# Mutating a nanobody against a Deefgea cupredoxin family protein

The target is a cupredoxin family protein from Deefgea: MLTKLSKLVLAFSGLVVSTCVWSSGSHHAHDPMGEPAKTTTRTISIRMSDTMRYTPNVIQIKRGEAVTLAFKNEGQLKHEAVLGQLDELKKHAELMKMHPDMEHDDPKSISAKAGETALMKWKFTKAGTFYIACLKPGHFEAGMRAQIVVK

The starting nanobody, numbered sequentially along its chain, is: QVQLVESGGGLVQAGGSLRLSCAASESTSSIDFLGWFRQAPGPEREFVATIDVSSGTTYYRNSVKGRFTISRDNAKNTVYLQMNNMKPEDTAVYYCAALKLEPGVLGKFNYYWGQGTQVTVSS

Predicted complex (target, then binder):
């Protein structure tokens, strides 16, 4: 008996427009440097030292390239690598001095304990000069920065 | 001056979730960081999480990393704290804060605080 199972089209009127948390204040928003990567085509090894240095301190990347940055902490102090624009990283260095118990939790950052290797996977979609910096209090000011040159 | 109003506090059982909201009275485009601090019985407010207004970069206190998520809605001048897998140690008054770097005085932020909202995690 095919009676009354008329096609009841349940239209879900999804009003999804009013609050777009995705598009504001999230690292998932469009980043001026690119985006997190799940797969990468090469690995760049970067050593971190207690002399407050990255080696190498200039890294060349082709626009559109997805890379793994492998940070090896060869020192005894905990170190970080935070990807950003220079002015942003300067402000973040000041914030970290005020609140030294902060940790980053996003794809643009890693931290590494003594002897540890930490990985950052990033696709650089925008040309420009960007930076990696350690934001542990005092390390940025001591020169713990590297350039990321994307052409 | 920016005014901040928190909401969403309350009682939750251990392992549960709460979402805090903080509405700003005006645009936060001149603010460097928005964030959450908390105060349990004791002398100091402790940092919980912040977000850089311009870049969206987030920072967390180590003890909440992986459990709490800060996010923001630019159109509504609102910052959120999603708190998952809550523990009794998370019990505190939670304060929304706006931080502005003082021009010409490196290392100094001006802090603008909300009124606070109580969060209680029962065992």
């Amino acid at each position: 008996m095919l009676t009354k199972l008329s096609k009841l089209v349940l239209a879900f009127s999804g009003l999804v427009v009013s609050t777009c948390v995705w598009s504001s204040g999230s690292h998932h928003a469009h980043d001026p440097m690119g985006e997190p990567a799940k797969t990468t085509t090469r690995t760049i090894s970067i050593r971190m030292s207690d002399t407050m240095r990255y080696t190498p301190n200039v890294i060349q990347i082709k626009r559109g390239e997805a890379v793994t940055l492998a940070f090896k902490n060869e020192g005894q102090l905990k170190h970080e690598a935070v990807l950003g624009q220079l002015d942003e990283l300067k402000k973040h260095a000041e914030l970290m001095k005020m609140h030294p118990d902060m940790e980053h939790d996003d794809p643009k950052s890693i931290s590494a304990k003594a002897g540890e290797t930490a990985l950052m996977k990033w696709k650089f979609t925008k040309a420009g000069t960007f930076y990696i910096a350690c934001l542990k209090p005092g390390h940025f000011e001591a020169g713990m920065r590297a350039q990321i040159v994307v052409k | 001056q920016v005014q901040l109003v928190e909401s969403g506090g309350g009682l939750v059982q251990a392992g549960g979730s709460l979402r805090l909201s903080c509405a700003a009275s005006e645009s936060t485009s001149s603010i460097d960081f928005l964030g959450w601090f908390r105060q349990a019985p004791g002398p100091e407010r402790e940092f919980v999480a912040t977000i850089d207004v311009s870049s969206g970069t987030t920072y967390y206190r180590n003890s909440v990393k992986g459990r709490f998520t800060i996010s923001r809605d630019n159109a509504k001048n609102t910052v959120y704290l999603q708190m998952n897998n809550m523990k009794p140690e998370d019990t505190a008054v939670y304060y929304c804060a706006a931080l502005k770097l003082e021009p010409g005085v490196l290392g100094k932020f001006n802090y603008y605080w909300g009124q606070g909202t109580q969060v209680t995690v029962s065992s």

All structures and binding effects here are computed predictions, so experiments might show something different.

## 1. S55->I

Does S55->I undermine what the starting design already does well?

Result: Yes, it undermines predicted binding, so S55 stays. In the binder's CDR2 loop, S55 hydrogen-bonds to and rests against E88 on a target helix. With isoleucine, no reliable binding pose emerges, perhaps because a greasy side chain cannot replace a hydroxyl beside a carboxylate.

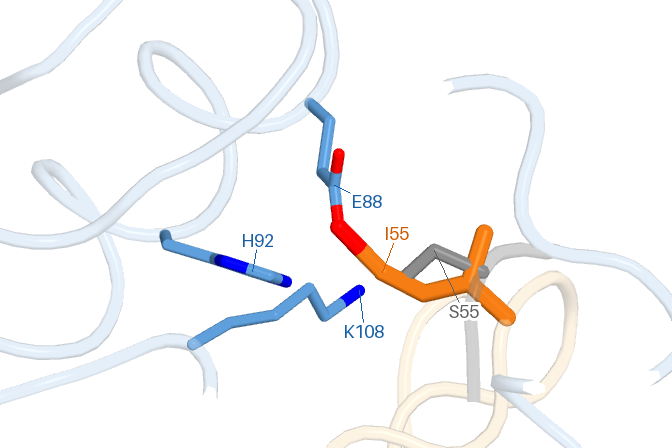
S55->I near target E88, H92 and K108, with the old side chain gray, the new one orange and target residues blue. The close-ups each come from a single predicted structure, whose polar contacts are dashed; the description keeps to bonds found in a majority of the models.

## 2. D52->E

Would D52->E strengthen the binder's grip?

Result: No, the predicted grip weakens, and D52 is kept. This CDR2 aspartate touches and hydrogen-bonds to target H92, close to the like charge of target E88. The variant cannot be placed with confidence. Glutamate carries the same charge on a longer arm, which may spoil the hydrogen bond or worsen the repulsion.

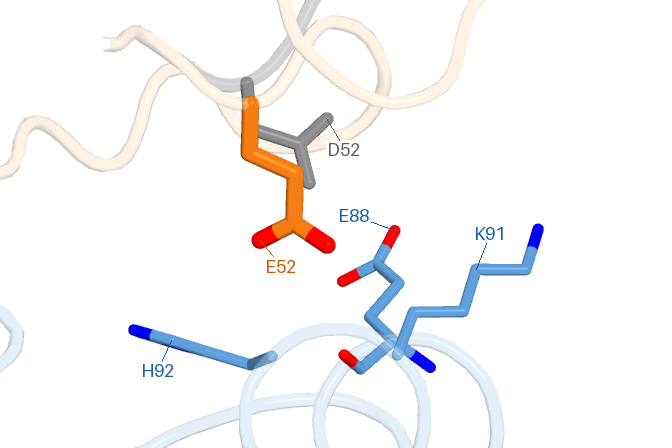
D52->E with target E88, K91 and H92.

## 3. L101->Y

With L101->Y, would the binder hold the target more firmly?

Result: Yes, more firmly in the prediction, and this becomes the best design so far. In CDR3, leucine only grazes target K91, whereas tyrosine lies against both K91 and E94. Its broad ring plausibly covers more of these long side chains. The pose shifts, and binder S55 stops packing against target E88.

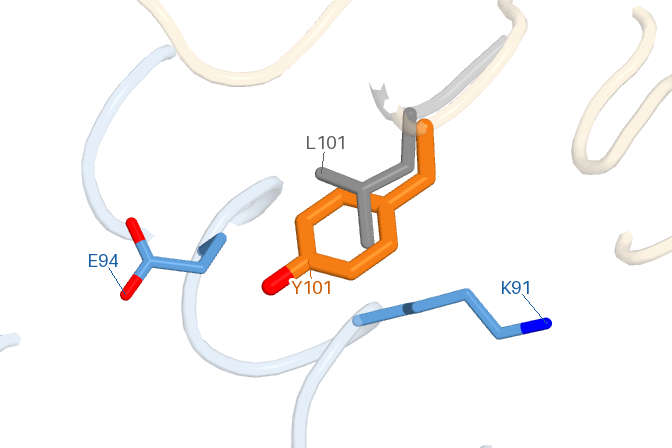
L101->Y with target K91 and E94, the old binder laid onto the new pose.

## 4. Y111->F

Does Y111->F make this a weaker binder?

Result: Yes, it is predicted to be far weaker than the best design so far, so Y111 stays. This CDR3 tyrosine hydrogen-bonds to target H99. Phenylalanine lacks only the hydroxyl, yet no convincing complex forms, which suggests that this bond is an important anchor.

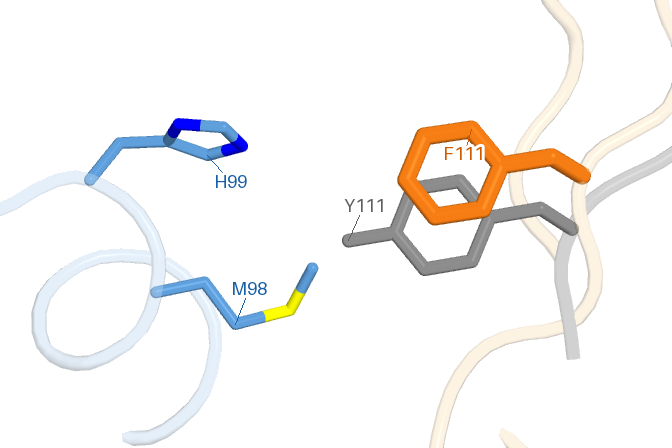
Y111->F with target M98 and H99.

## 5. T58->K

What does T58->K mean for binding?

Result: Predicted binding is enhanced, and K58 is carried forward alongside Y101. In CDR2, threonine hydrogen-bonds to the backbone of target D105 and, through its own backbone, to D106. Lysine makes a backbone-to-backbone bond with D105, while binder F33 loses its packing against target K91. A positive charge may suit this acidic target loop, although no salt bridge from K58 appears.

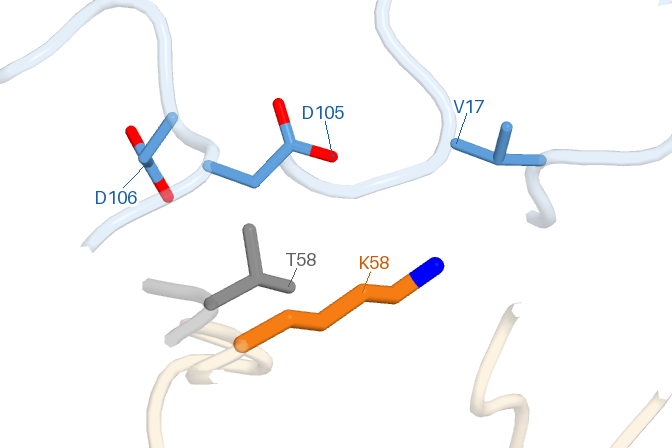
T58->K with target V17, D105 and D106.

## 6. G107->I

Does G107->I make the binder stickier?

Result: No, it is modelled as about equally sticky, so G107 remains. This CDR3 glycine just brushes target M98, and isoleucine finds no lasting contact. Binder F33 regains target K91, but binder K58 loses its backbone bond to target D105. The extra hydrophobic bulk seems to go unused.

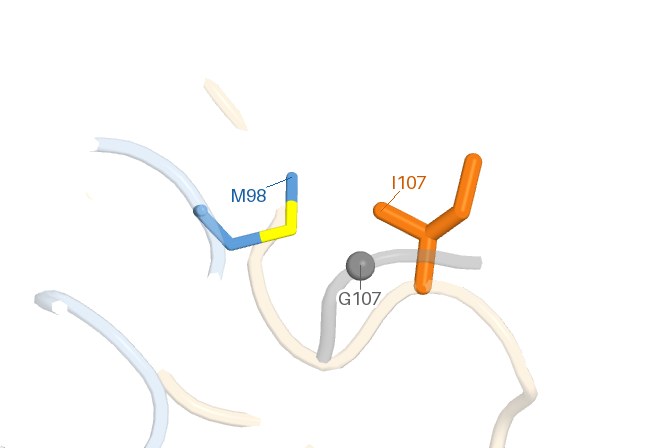
G107->I with target M98, the old binder laid onto the new pose.

## 7. Y111->V

Does Y111->V undermine the best design so far?

Result: Yes, predicted binding suffers greatly, and the mutation is dropped. Binder Y111 both packs against target H99 and hydrogen-bonds to it. Valine has neither the reach nor the hydroxyl, and gives no dependable pose. As with phenylalanine, the missing hydrogen bond is a likely cause.

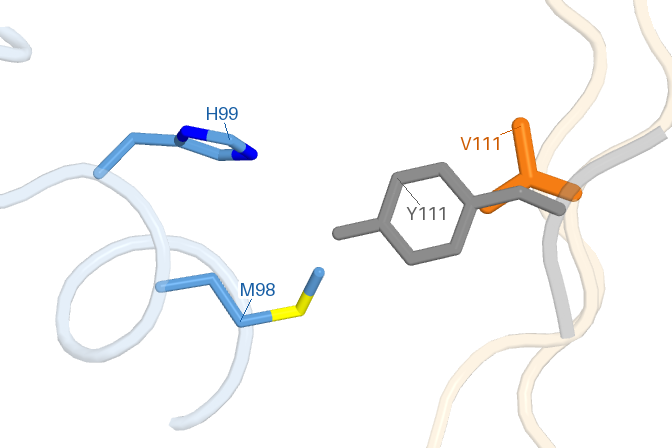
Y111->V with target M98 and H99.

## 8. G107->Y

Would G107->Y strengthen the grip on the target?

Result: No, predicted binding stays roughly where it was, and glycine is retained. Tyrosine settles against target M98, which glycine hardly reaches, and binder N62 gains a hydrogen bond to target E103. These added contacts do not explain the unchanged outcome.

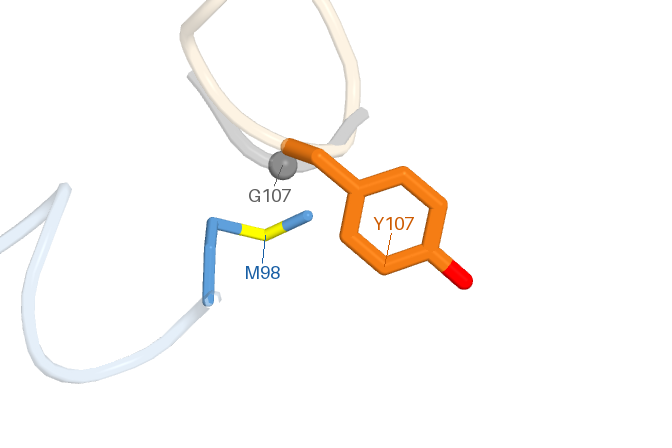
G107->Y with target M98.

## 9. D32->R

Would a binder carrying D32->R hold on more firmly?

Result: No, it is expected to hold far less firmly, so D32 stays. This CDR1 aspartate forms a salt bridge with target K91. Arginine reverses the charge, probably turning attraction into repulsion, and the variant has no trustworthy placement on the target.

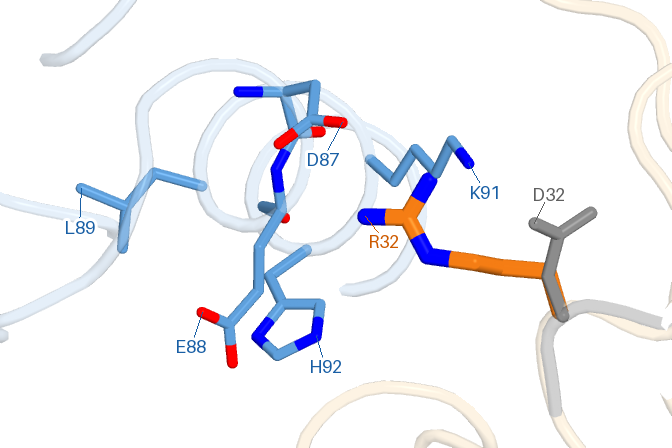
D32->R laid onto the earlier design's pose, with target D87, E88, L89, K91 and H92.

## 10. L99->M

Does L99->M weaken the binder?

Result: No, computed binding is essentially unchanged, and L99 is kept. At this CDR3 position, leucine and methionine both merely skim target L95, though binder F33 regains contact with target K91. Exchanging similarly sized hydrophobic side chains appears to matter little here.

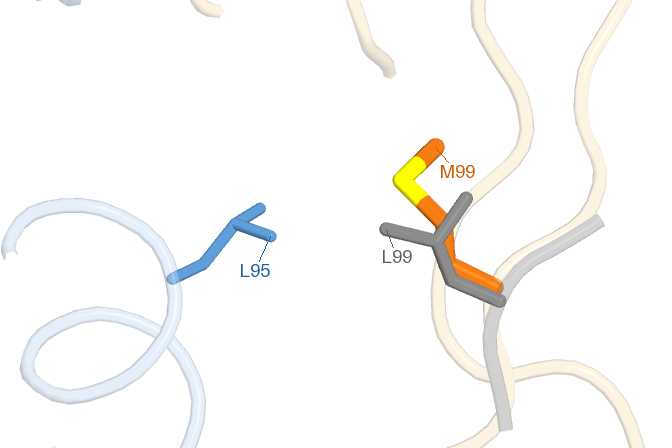
L99->M with target L95.

## 11. L106->D

What is the binding consequence of L106->D?

Result: Predicted binding is about the same, so L106 remains. This CDR3 leucine has no stable target contact, and aspartate only grazes target E94. Binder K108 also stops packing against E94. Position 106 may be too peripheral for the new charge to count for much.

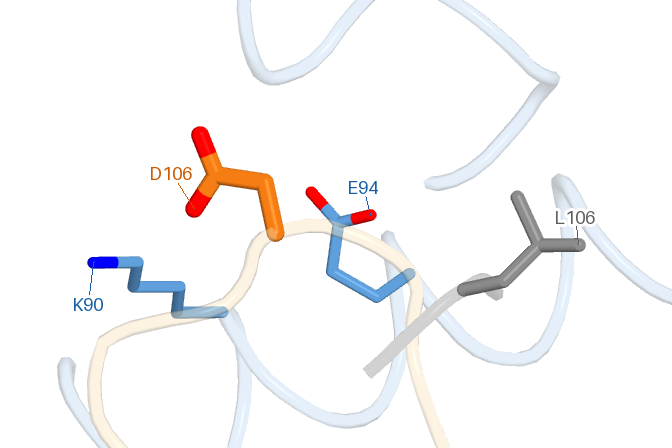
L106->D with target K90 and E94, the old binder laid onto the new pose.

## 12. Y59->R

Does Y59->R make the nanobody stickier to the target?

Result: No, it is predicted to be less sticky and is set aside. In CDR2, tyrosine hydrogen-bonds to target H92 and lies against H92, M102 and H104. Arginine bonds to both histidines and still touches M102 and H104, but loses the H92 packing. Binder K58 loses its backbone bond to target D105, while binder F33 regains target K91. Fitting a long, charged side chain here may cost more than the added bond returns.

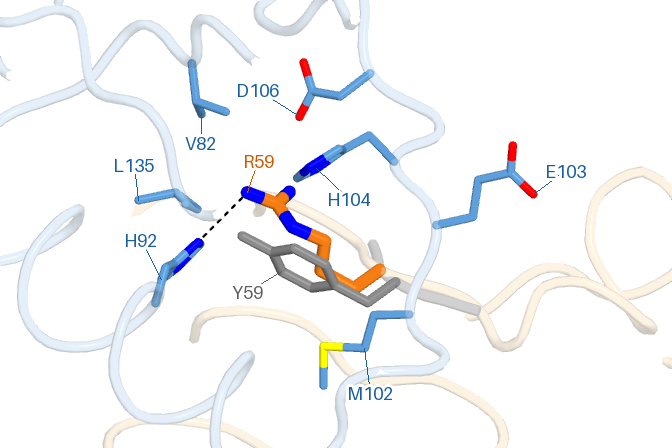
Y59->R with nearby target residues, including H92, M102 and H104.

## 13. Y59->A

Does Y59->A undermine what the best design so far does well?

Result: No, it improves predicted binding, and A59 joins K58 and Y101. Alanine gives up tyrosine's contacts with target H92 but still packs against M102 and H104.

The pose shifts. Binder F33 regains target K91, the backbone of binder S55 bonds to target K108, and binder T57 meets target D106. Meanwhile, binder D52 stops packing against target H92, and binder K65 loses its bond to the backbone of target H104. A small side chain may let the surrounding residues settle in a way that bulky tyrosine and arginine do not allow.

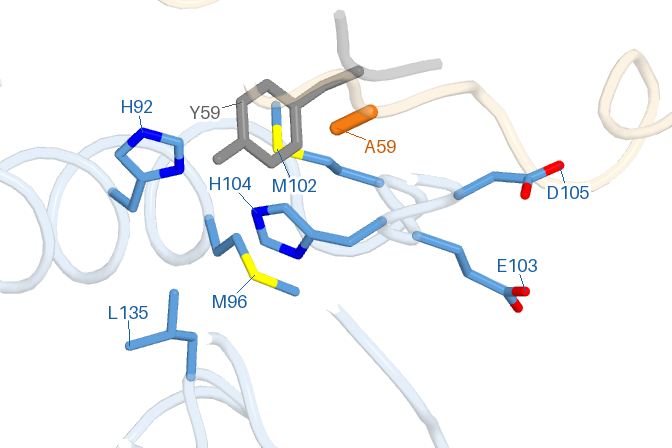
Y59->A with nearby target residues, including H92, M102 and H104.

## 14. F33->R

Would F33->R tighten the binder's grip?

Result: No, the modelled grip is far weaker, so F33 stays. This CDR1 ring lies across target K91, H92 and L95, whereas arginine keeps only L95. As the pose shifts, binder D52 meets target E88 but loses its hydrogen bond to H92. Packing is also lost between binder D32 and target K91, and between binder T57 and target H92. A flexible cation near K91 is probably a poor substitute for a flat, hydrophobic ring.

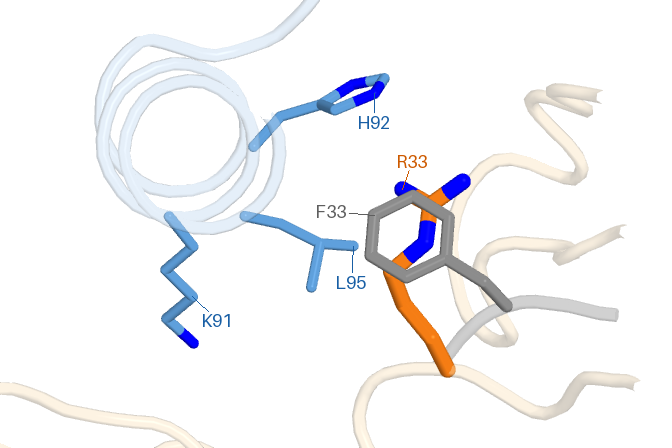
F33->R with target K91, H92 and L95.

## 15. D52->Y

With D52->Y, would the nanobody hold the target more firmly?

Result: No, it is predicted to hold about as firmly as before, and D52 is retained. Aspartate hydrogen-bonds to target H92 near the negative E88; tyrosine, in a shifted pose, rests against E88 instead. New packing and relief from repulsion may offset the lost bond, whereas glutamate keeps the unfavorable charge.

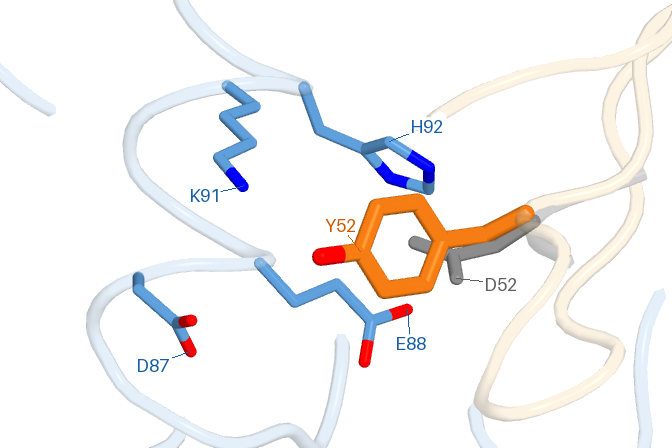
D52->Y with target D87, E88, K91 and H92.

## The resulting design

The best design overall carries T58->K/Y59->A/L101->Y. It has a confidently modelled interface and is predicted to bind far better than the starting nanobody.

Its sequence is: QVQLVESGGGLVQAGGSLRLSCAASESTSSIDFLGWFRQAPGPEREFVATIDVSSGTKAYRNSVKGRFTISRDNAKNTVYLQMNNMKPEDTAVYYCAALKYEPGVLGKFNYYWGQGTQVTVSS

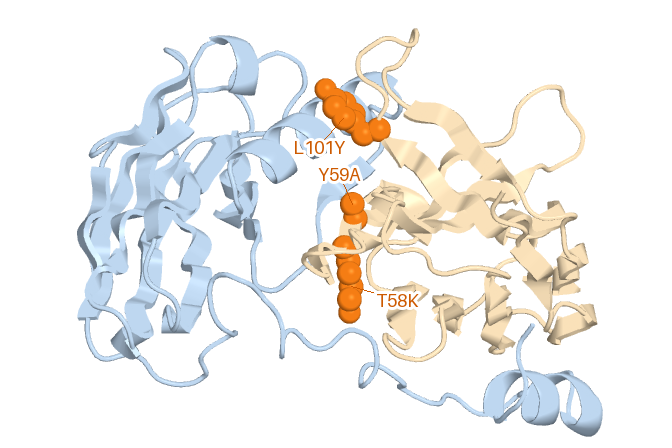
The whole final complex, with the target pale blue, the binder pale orange and side chains that differ from the start as orange spheres.

## What does this target want from a binder?

Along the target's helix and the adjoining H99, the predictions favor an acidic side chain at binder position 32 to pair with K91, a hydrophobic ring at 33 to cover K91, H92 and L95, and a tyrosine at 111 to bond to H99. They also favor a small hydroxyl side chain at binder 55, facing target E88, and tyrosine over leucine at binder 101, beside target K91.

Against target M102 to D106, the predictions favor lysine at binder 58 and compact alanine at 59, with binder K58 and Y60 making backbone hydrogen bonds. Framework residues F37 and F47 add packing around target H99, and binder R61 pairs with target D101, though no variant tests these three.

The changes to avoid are arginine at binder 32, 33 or 59, isoleucine at 55, glutamate at 52 and loss of the hydroxyl at 111. Tyrosine at 52 and the mutations tried at 99, 106 and 107 are tolerated but bring no predicted gain.